The target is thioredoxin from Rhizopus.

Target sequence: MPGFTVPKDAADLNQILNNNKYVVIDFTATWCGPCRMITPILEQLSAKFENVVFVKVDVDELSDIAQEYAVRAMPTLYFMRDGEKVDDIVGANPGAITTKLQNLVA

Starting minibinder sequence: DILEDMLNSDLTYEDFKEISDRHFPDEGSLRFKLEAAKLYRVAMAMIEEDAKSEEERRKARRARERLREIVRELEEELR

The two are predicted to dock like this:
């Protein structure tokens, strides 16, 4: 069952981070072409890395979360382990997503 | 799904540009297409590795190889 988890608010996101060892947060926006560009590969990766929860945060709908995480460009991916950010990707960076995901779960 | 469209296409340079324009009508630049081609080549490599049938594996390999060429063609056009 590939797909994204969409938190309702910051408290929901914190609960997801507390309950899942590996989380990738995709900070995105509907008007962002590069954000839509990376969605298919994230969907493929979510099916391959079943132990990682992929979370989608729309920066317009969940602006308080985006501000809390200091997101200044889209797309931004945060790689979270045990509730802590261990890596990130700012922008649509081909080739980095898979490597960082493999490092996250290693 | 853009990956499925590419898997079911001959994926010529013009096919890729048409597919990209259809899925991203607000992103017409060649720079955007170049980044997309690089990213989707990685996606095709994953599909090829995980393929459950020989037919799907061949489609993914072909798309991966075509995207490598498409990247070179886009780089040349951008020069």
């Amino acid at each position: 069952m590939p797909g994204f988890t969409v938190p309702k608010d910051a408290a929901d996101l914190n609960q997801i981070l507390n309950n899942n060892k590996y989380v990738v947060i995709d900070f995105t926006a509907t008007w962002c072409g590069p954000c839509r560009m990376i969605t298919p590969i994230l969907e493929q990766l979510s099916a391959k890395f079943e132990n990682v929860v992929f979370v989608k945060v729309d920066v317009d709908e969940l602006s308080d979360i985006a501000q809390e995480y200091a997101v200044r460009a889209m797309p931004t991916l945060y790689f979270m382990r045990d509730g802590e950010k261990v890596d990130d990707i700012v922008g649509a960076n081909p080739g980095a997503i898979t490597t960082k995901l493999q490092n996250l779960v290693a | 799904d853009i990956l499925e469209d590419m898997l079911n296409s001959d994926l010529t340079y013009e096919d890729f540009k048409e597919i990209s324009d259809r899925h991203f009508p607000d992103e017409g630049s060649l720079r955007f297409k170049l980044e997309a081609a690089k990213l989707y080549r990685v996606a095709m490599a994953m599909i090829e590795e995980d393929a459950k049938s020989e037919e799907e594996r061949r489609k993914a390999r072909r798309a991966r190889e075509r995207l490598r060429e498409i990247v070179r063609e886009l780089e040349e056009e951008l020069r």

All structures and binding changes here are computed predictions, not laboratory measurements.

Problem. The template, meaning the best design so far, is initially the starting binder. Does swapping its Ile2 to Val make association with the target less stable?

Solution. No, predicted stability is about the same. In the binder's first helix, Ile2 rests against target Pro40, which the shorter valine only grazes. That contact seems to matter little, and the template keeps Ile2.

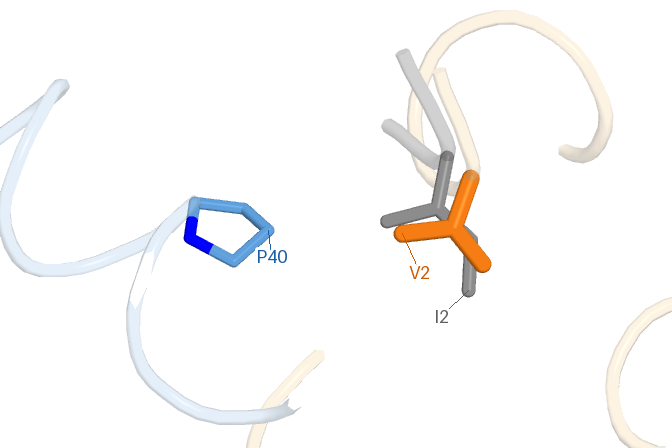
Ile2 to Val beside target Pro40, with the old side chain gray, the new one orange and target residues blue. In every panel, a dashed line is a polar contact in that particular model; only those that persist from model to model count as bonds in the text.

Problem. Does Ala43 to Phe, in the binder's third helix, make a better or a worse binder?

Solution. A better one, by prediction. Alanine touches only target Ile41, whereas phenylalanine also reaches Gln44, Leu45 and Pro94. Some neighbouring contacts shift, but the gain probably comes from the ring covering this largely nonpolar patch. The candidate becomes the template.

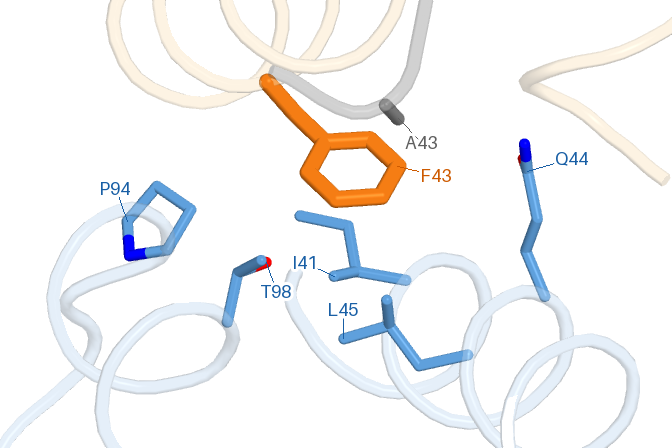
Ala43 to Phe among target Ile41, Gln44, Leu45 and Pro94.

Problem. How does swapping the binder's Phe43 to Met affect the favourability of binding?

Solution. Predicted favourability falls sharply. No reliable complex emerges, so methionine's contacts are unknown. Since alanine also trails phenylalanine, the patch around target Ile41 and Leu45 may prefer a broad, rigid ring. Phe43 stays.

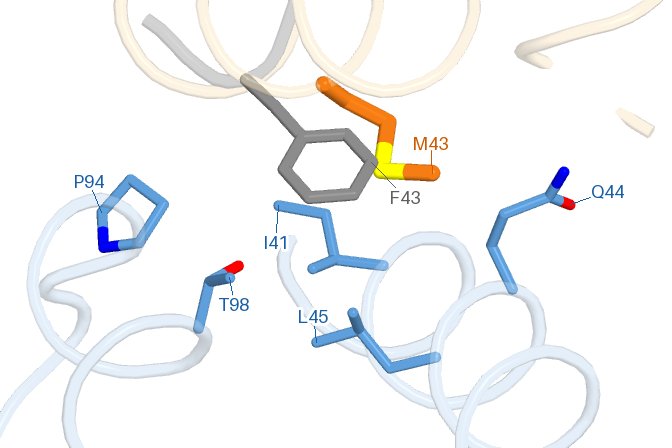
Phe43 to Met among target Ile41, Gln44, Leu45 and Pro94.

Problem. What is the net effect of Glu35 to Phe, in the binder's third helix?

Solution. A large predicted loss in binding. Glutamate lies against target Met37, normally an agreeable neighbour for an aromatic ring, yet the candidate has no dependable placement on the target. The old contact does not explain this, and Glu35 is retained.

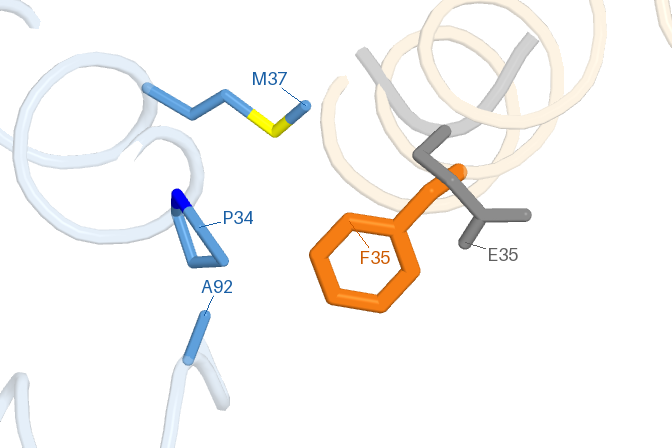
Glu35 to Phe near target Pro34, Met37 and Ala92.

Problem. Should Glu35 to Lys, at the same binder position, be avoided?

Solution. Yes, predicted binding drops steeply, again without a trustworthy pose. Lysine could offer target Met37 a similar hydrocarbon stem, but reverses the charge. Both replacements remove the acid, so it may matter, although it forms no salt bridge with the target. The template is unchanged.

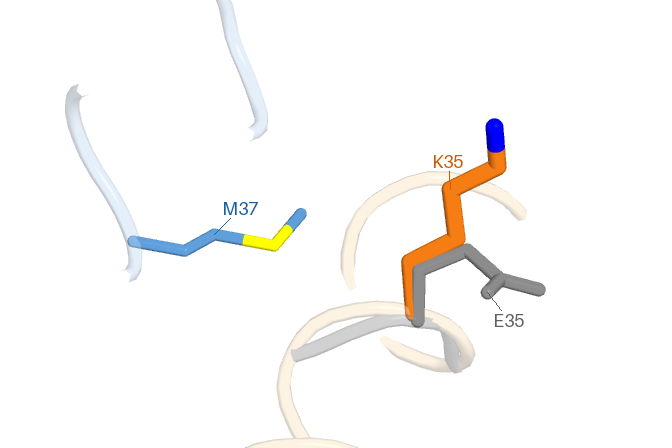
Glu35 to Lys near target Met37, with the variant laid onto the earlier design's pose.

Problem. Does binding get worse or better with Ala36 to Tyr, in the binder's third helix?

Solution. Much worse, the prediction says. Alanine's methyl group sits directly against target Met37, and with tyrosine the binding arrangement becomes uncertain. There is probably no room for a ring, so Ala36 remains.

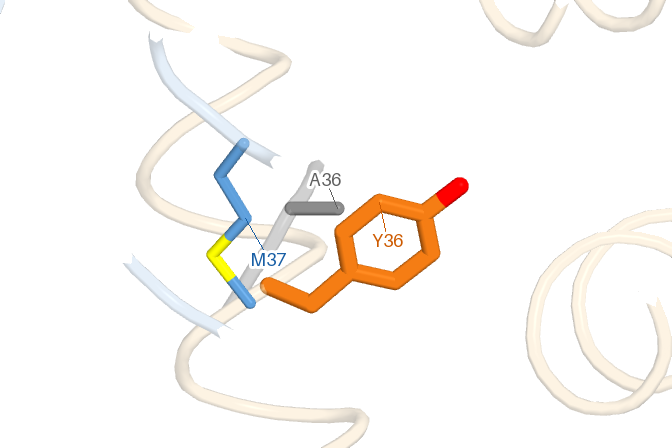
Ala36 to Tyr beside target Met37.

Problem. Does Phe24 to Ile, in a binder loop, make association less stable?

Solution. Yes, it is predicted to be far less stable, with no convincing docked structure. Phe24 leans on target Arg36. A flat aromatic face suits arginine, and branched isoleucine may be a poor substitute. The template keeps Phe24.

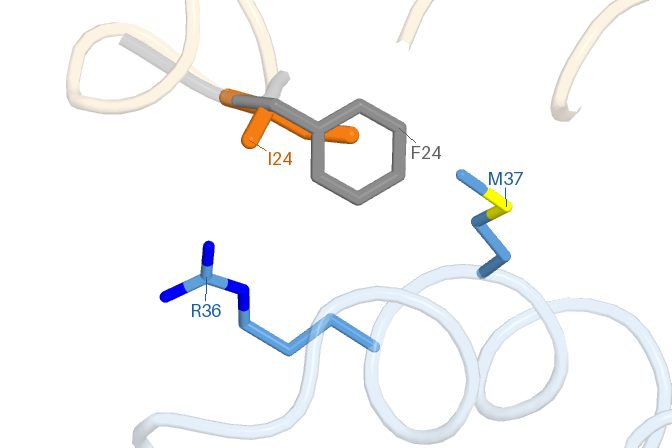
Phe24 to Ile near target Arg36 and Met37, with the variant laid onto the earlier design's pose.

Problem. Is the binder better or worse after Val42 to Gln in its third helix?

Solution. Better, as modelled. Both side chains touch target Pro94, so the contacts do not explain the gain. Glutamine generally suits helices better than valine and tolerates solvent well, which may help. Gln42 joins the template.

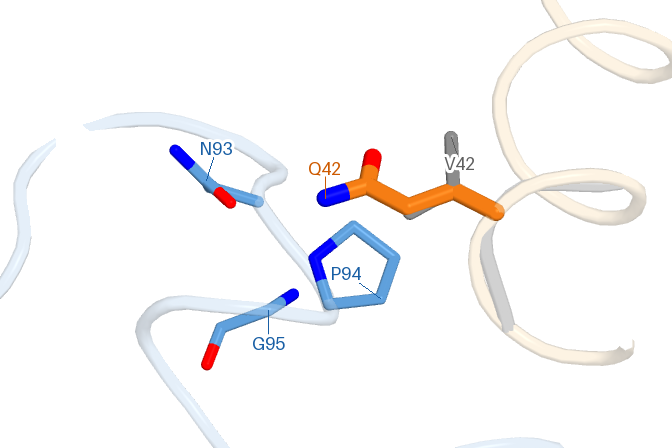
Val42 to Gln beside target Asn93, Pro94 and Gly95.

Problem. What happens to the favourability of binding with Leu39 to Phe, in the binder's third helix?

Solution. It goes down greatly in the prediction. Leucine nestles among target Met37, Ile38, Ile41, Ala92 and Pro94, while phenylalanine yields no credible pose. This nonpolar hollow may be too tight for a ring. Leu39 stays in place.

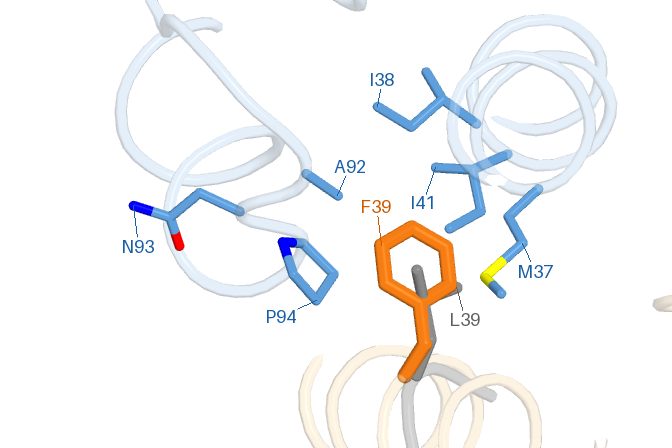
Leu39 to Phe among target Met37, Ile38, Ile41, Ala92 and Pro94.

Problem. What net effect does Tyr40 to Leu, in the same binder helix, have on binding?

Solution. A heavy predicted loss, leaving the pose unresolved. Tyrosine presses against target Met37 and Ile41 and hydrogen-bonds to the Met37 backbone. Leucine has neither the ring nor the hydroxyl, and either absence could be responsible. Tyr40 is kept.

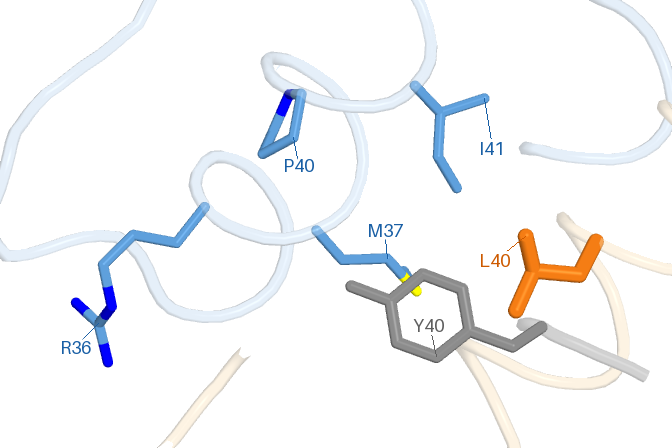
Tyr40 to Leu near target Met37, Pro40 and Ile41.

Problem. Should Phe32 to Val, in the binder's third helix, be avoided?

Solution. Yes, computed binding drops a long way. Phenylalanine spans target Gly33 and Met37, but valine reaches only Met37. Binder Asp26 also loses its salt bridge to target Arg36, and binder Met46 its contact with target Pro94. Glycine leaves room for a ring to lie close, which may steady the wider interface. Phe32 remains.

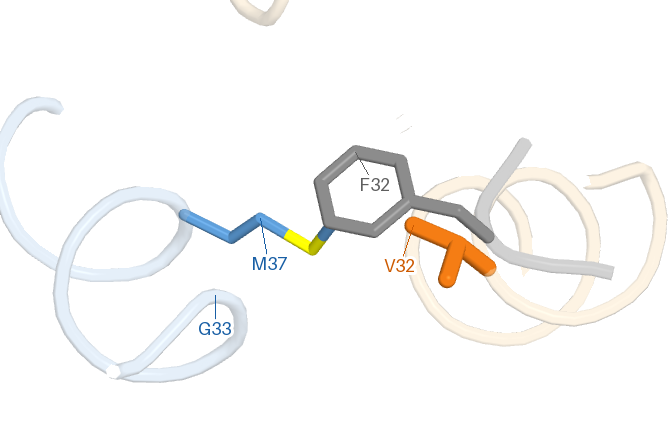
Phe32 to Val beside target Gly33 and Met37.

Problem. Does binding get worse or better when the binder takes both Phe32 to Val and Glu35 to Asn?

Solution. Far worse than the template, by prediction. Valine again misses target Gly33, and asparagine makes no lasting target contact where glutamate touches Met37. The valine swap is very costly alone, so asparagine's share is unclear. Neither is adopted.

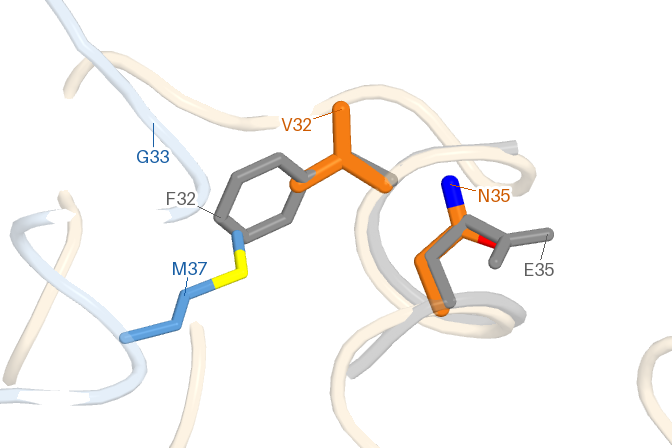
Phe32 to Val and Glu35 to Asn near target Gly33 and Met37.

Problem. Does Glu27 to Phe, in a binder loop, make association less stable?

Solution. No, predicted association becomes much more stable. In the template, glutamate forms a salt bridge with target Arg36. Phenylalanine still touches Arg36 and also meets Trp31, Cys32 and Gly33, while binder Tyr40 regains contact with target Pro40. Covering this surface with a ring apparently outweighs the charge pair. This is the new template.

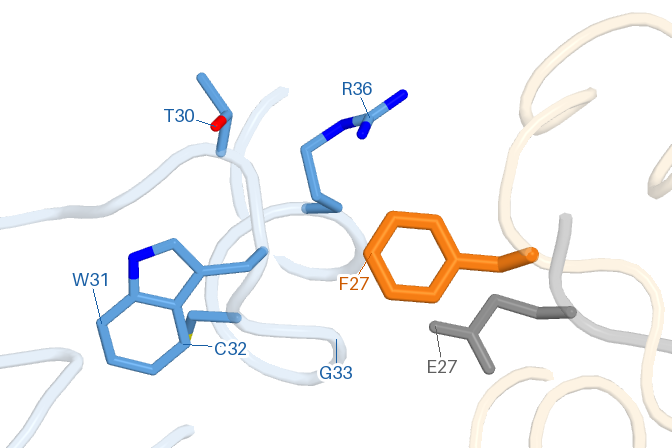
Glu27 to Phe beside target Trp31, Cys32, Gly33 and Arg36.

Problem. Do Leu39 to Ile and Met46 to Ile, both in the third helix, make a better or a worse binder?

Solution. A better binder, the model suggests. Ile39 keeps target Met37 and Pro94 but loses Ile41, and Ile46 keeps Pro94 and Thr98 but loses Gly95. Binder Phe27 slips off target Cys32, while binder Gln42 gains a hydrogen bond to target Asn93. The compact side chains may allow a better seating, though neither swap can be credited alone. Both are carried forward.

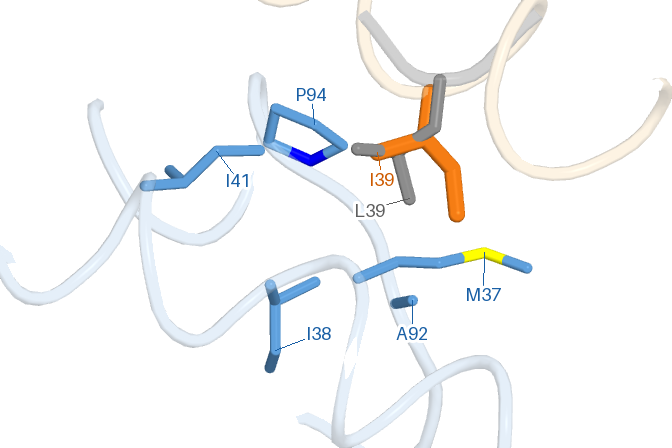
Leu39 to Ile among target Met37, Ile41 and Pro94.

Problem. How do the binder swaps Phe32 to Ile and Ile39 to Met together affect the favourability of binding?

Solution. It is predicted to fall markedly. Ile32 holds target Met37 but loses Gly33, while Met39 adds Ile38 and Ile41 to its Met37 and Pro94 contacts. Binder Phe24 gains target Met37, but binder Glu35, Tyr40 and Gln42 lose Met37, Pro40 and Pro94 respectively. The valine result makes the missing ring at 32 a suspect, although the swaps are not separated. The template stands.

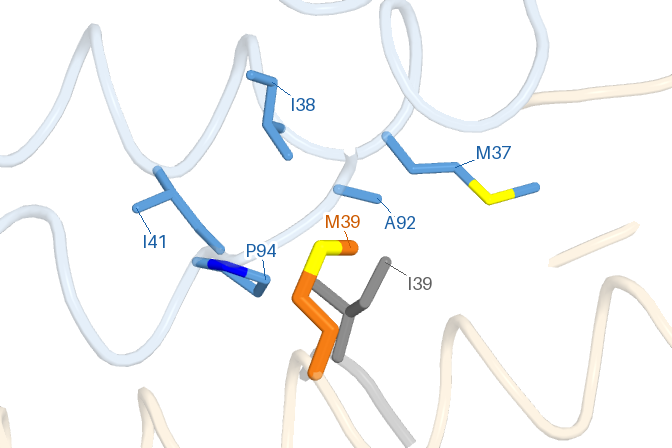
Ile39 to Met among target Met37, Ile38, Ile41 and Pro94.

Problem. What is the net effect of swapping the binder's Ile46 to Leu?

Solution. Essentially none on predicted binding. Leucine keeps target Pro94 and gives up Thr98, suggesting that the latter contact is dispensable. The template retains Ile46.

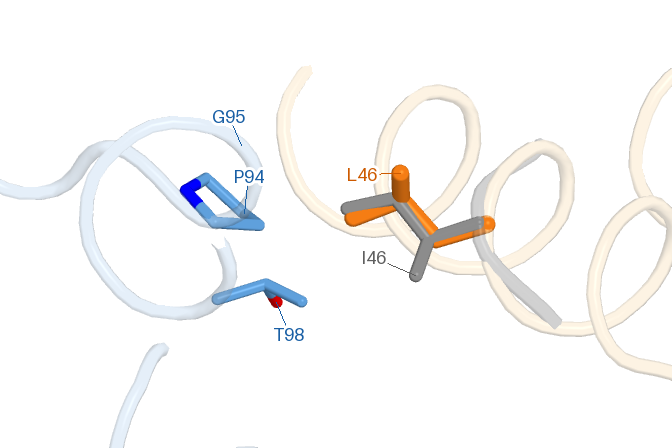
Ile46 to Leu near target Pro94, Gly95 and Thr98.

The best design overall carries Glu27 to Phe, Leu39 to Ile, Val42 to Gln, Ala43 to Phe and Met46 to Ile. Its interface is confidently modelled, and it is predicted to bind far better than the starting binder.

Final sequence: DILEDMLNSDLTYEDFKEISDRHFPDFGSLRFKLEAAKIYRQFMAIIEEDAKSEEERRKARRARERLREIVRELEEELR

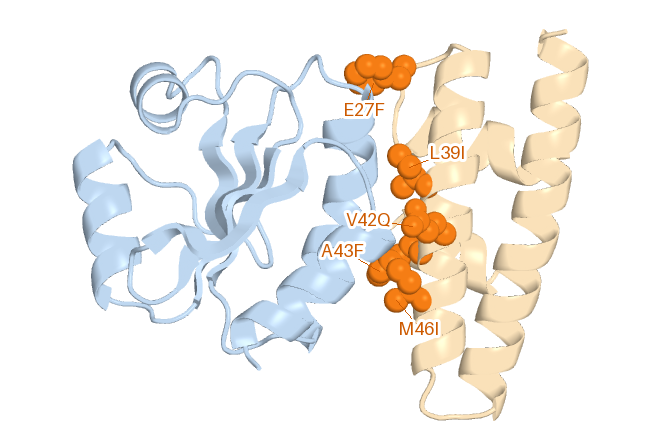
The whole final complex, with the target pale blue, the binder pale orange and side chains that differ from the start as orange spheres.

The predictions favor aromatic rings at five binder positions: Phe24 against target Arg36, Phe27 over Trp31, Gly33 and Arg36, Phe32 across Gly33 and Met37, Tyr40 bonded to the Met37 backbone, and Phe43 on Ile41, Gln44, Leu45 and Pro94.

Around target Met37, they favor a small residue at binder position 36, glutamate at 35 and a branched aliphatic side chain at 39. Near target Asn93 and Pro94, they favor glutamine at binder position 42 and accept isoleucine or leucine at 46. Binder position 2 takes isoleucine or valine. Binder Asp26 and Asp50 form salt bridges with target Arg36 and Lys48, though neither is tested by a swap.

The predictions argue against rings at binder positions 35, 36 and 39, lysine at 35, and nonaromatic replacements at 24, 32, 40 and 43.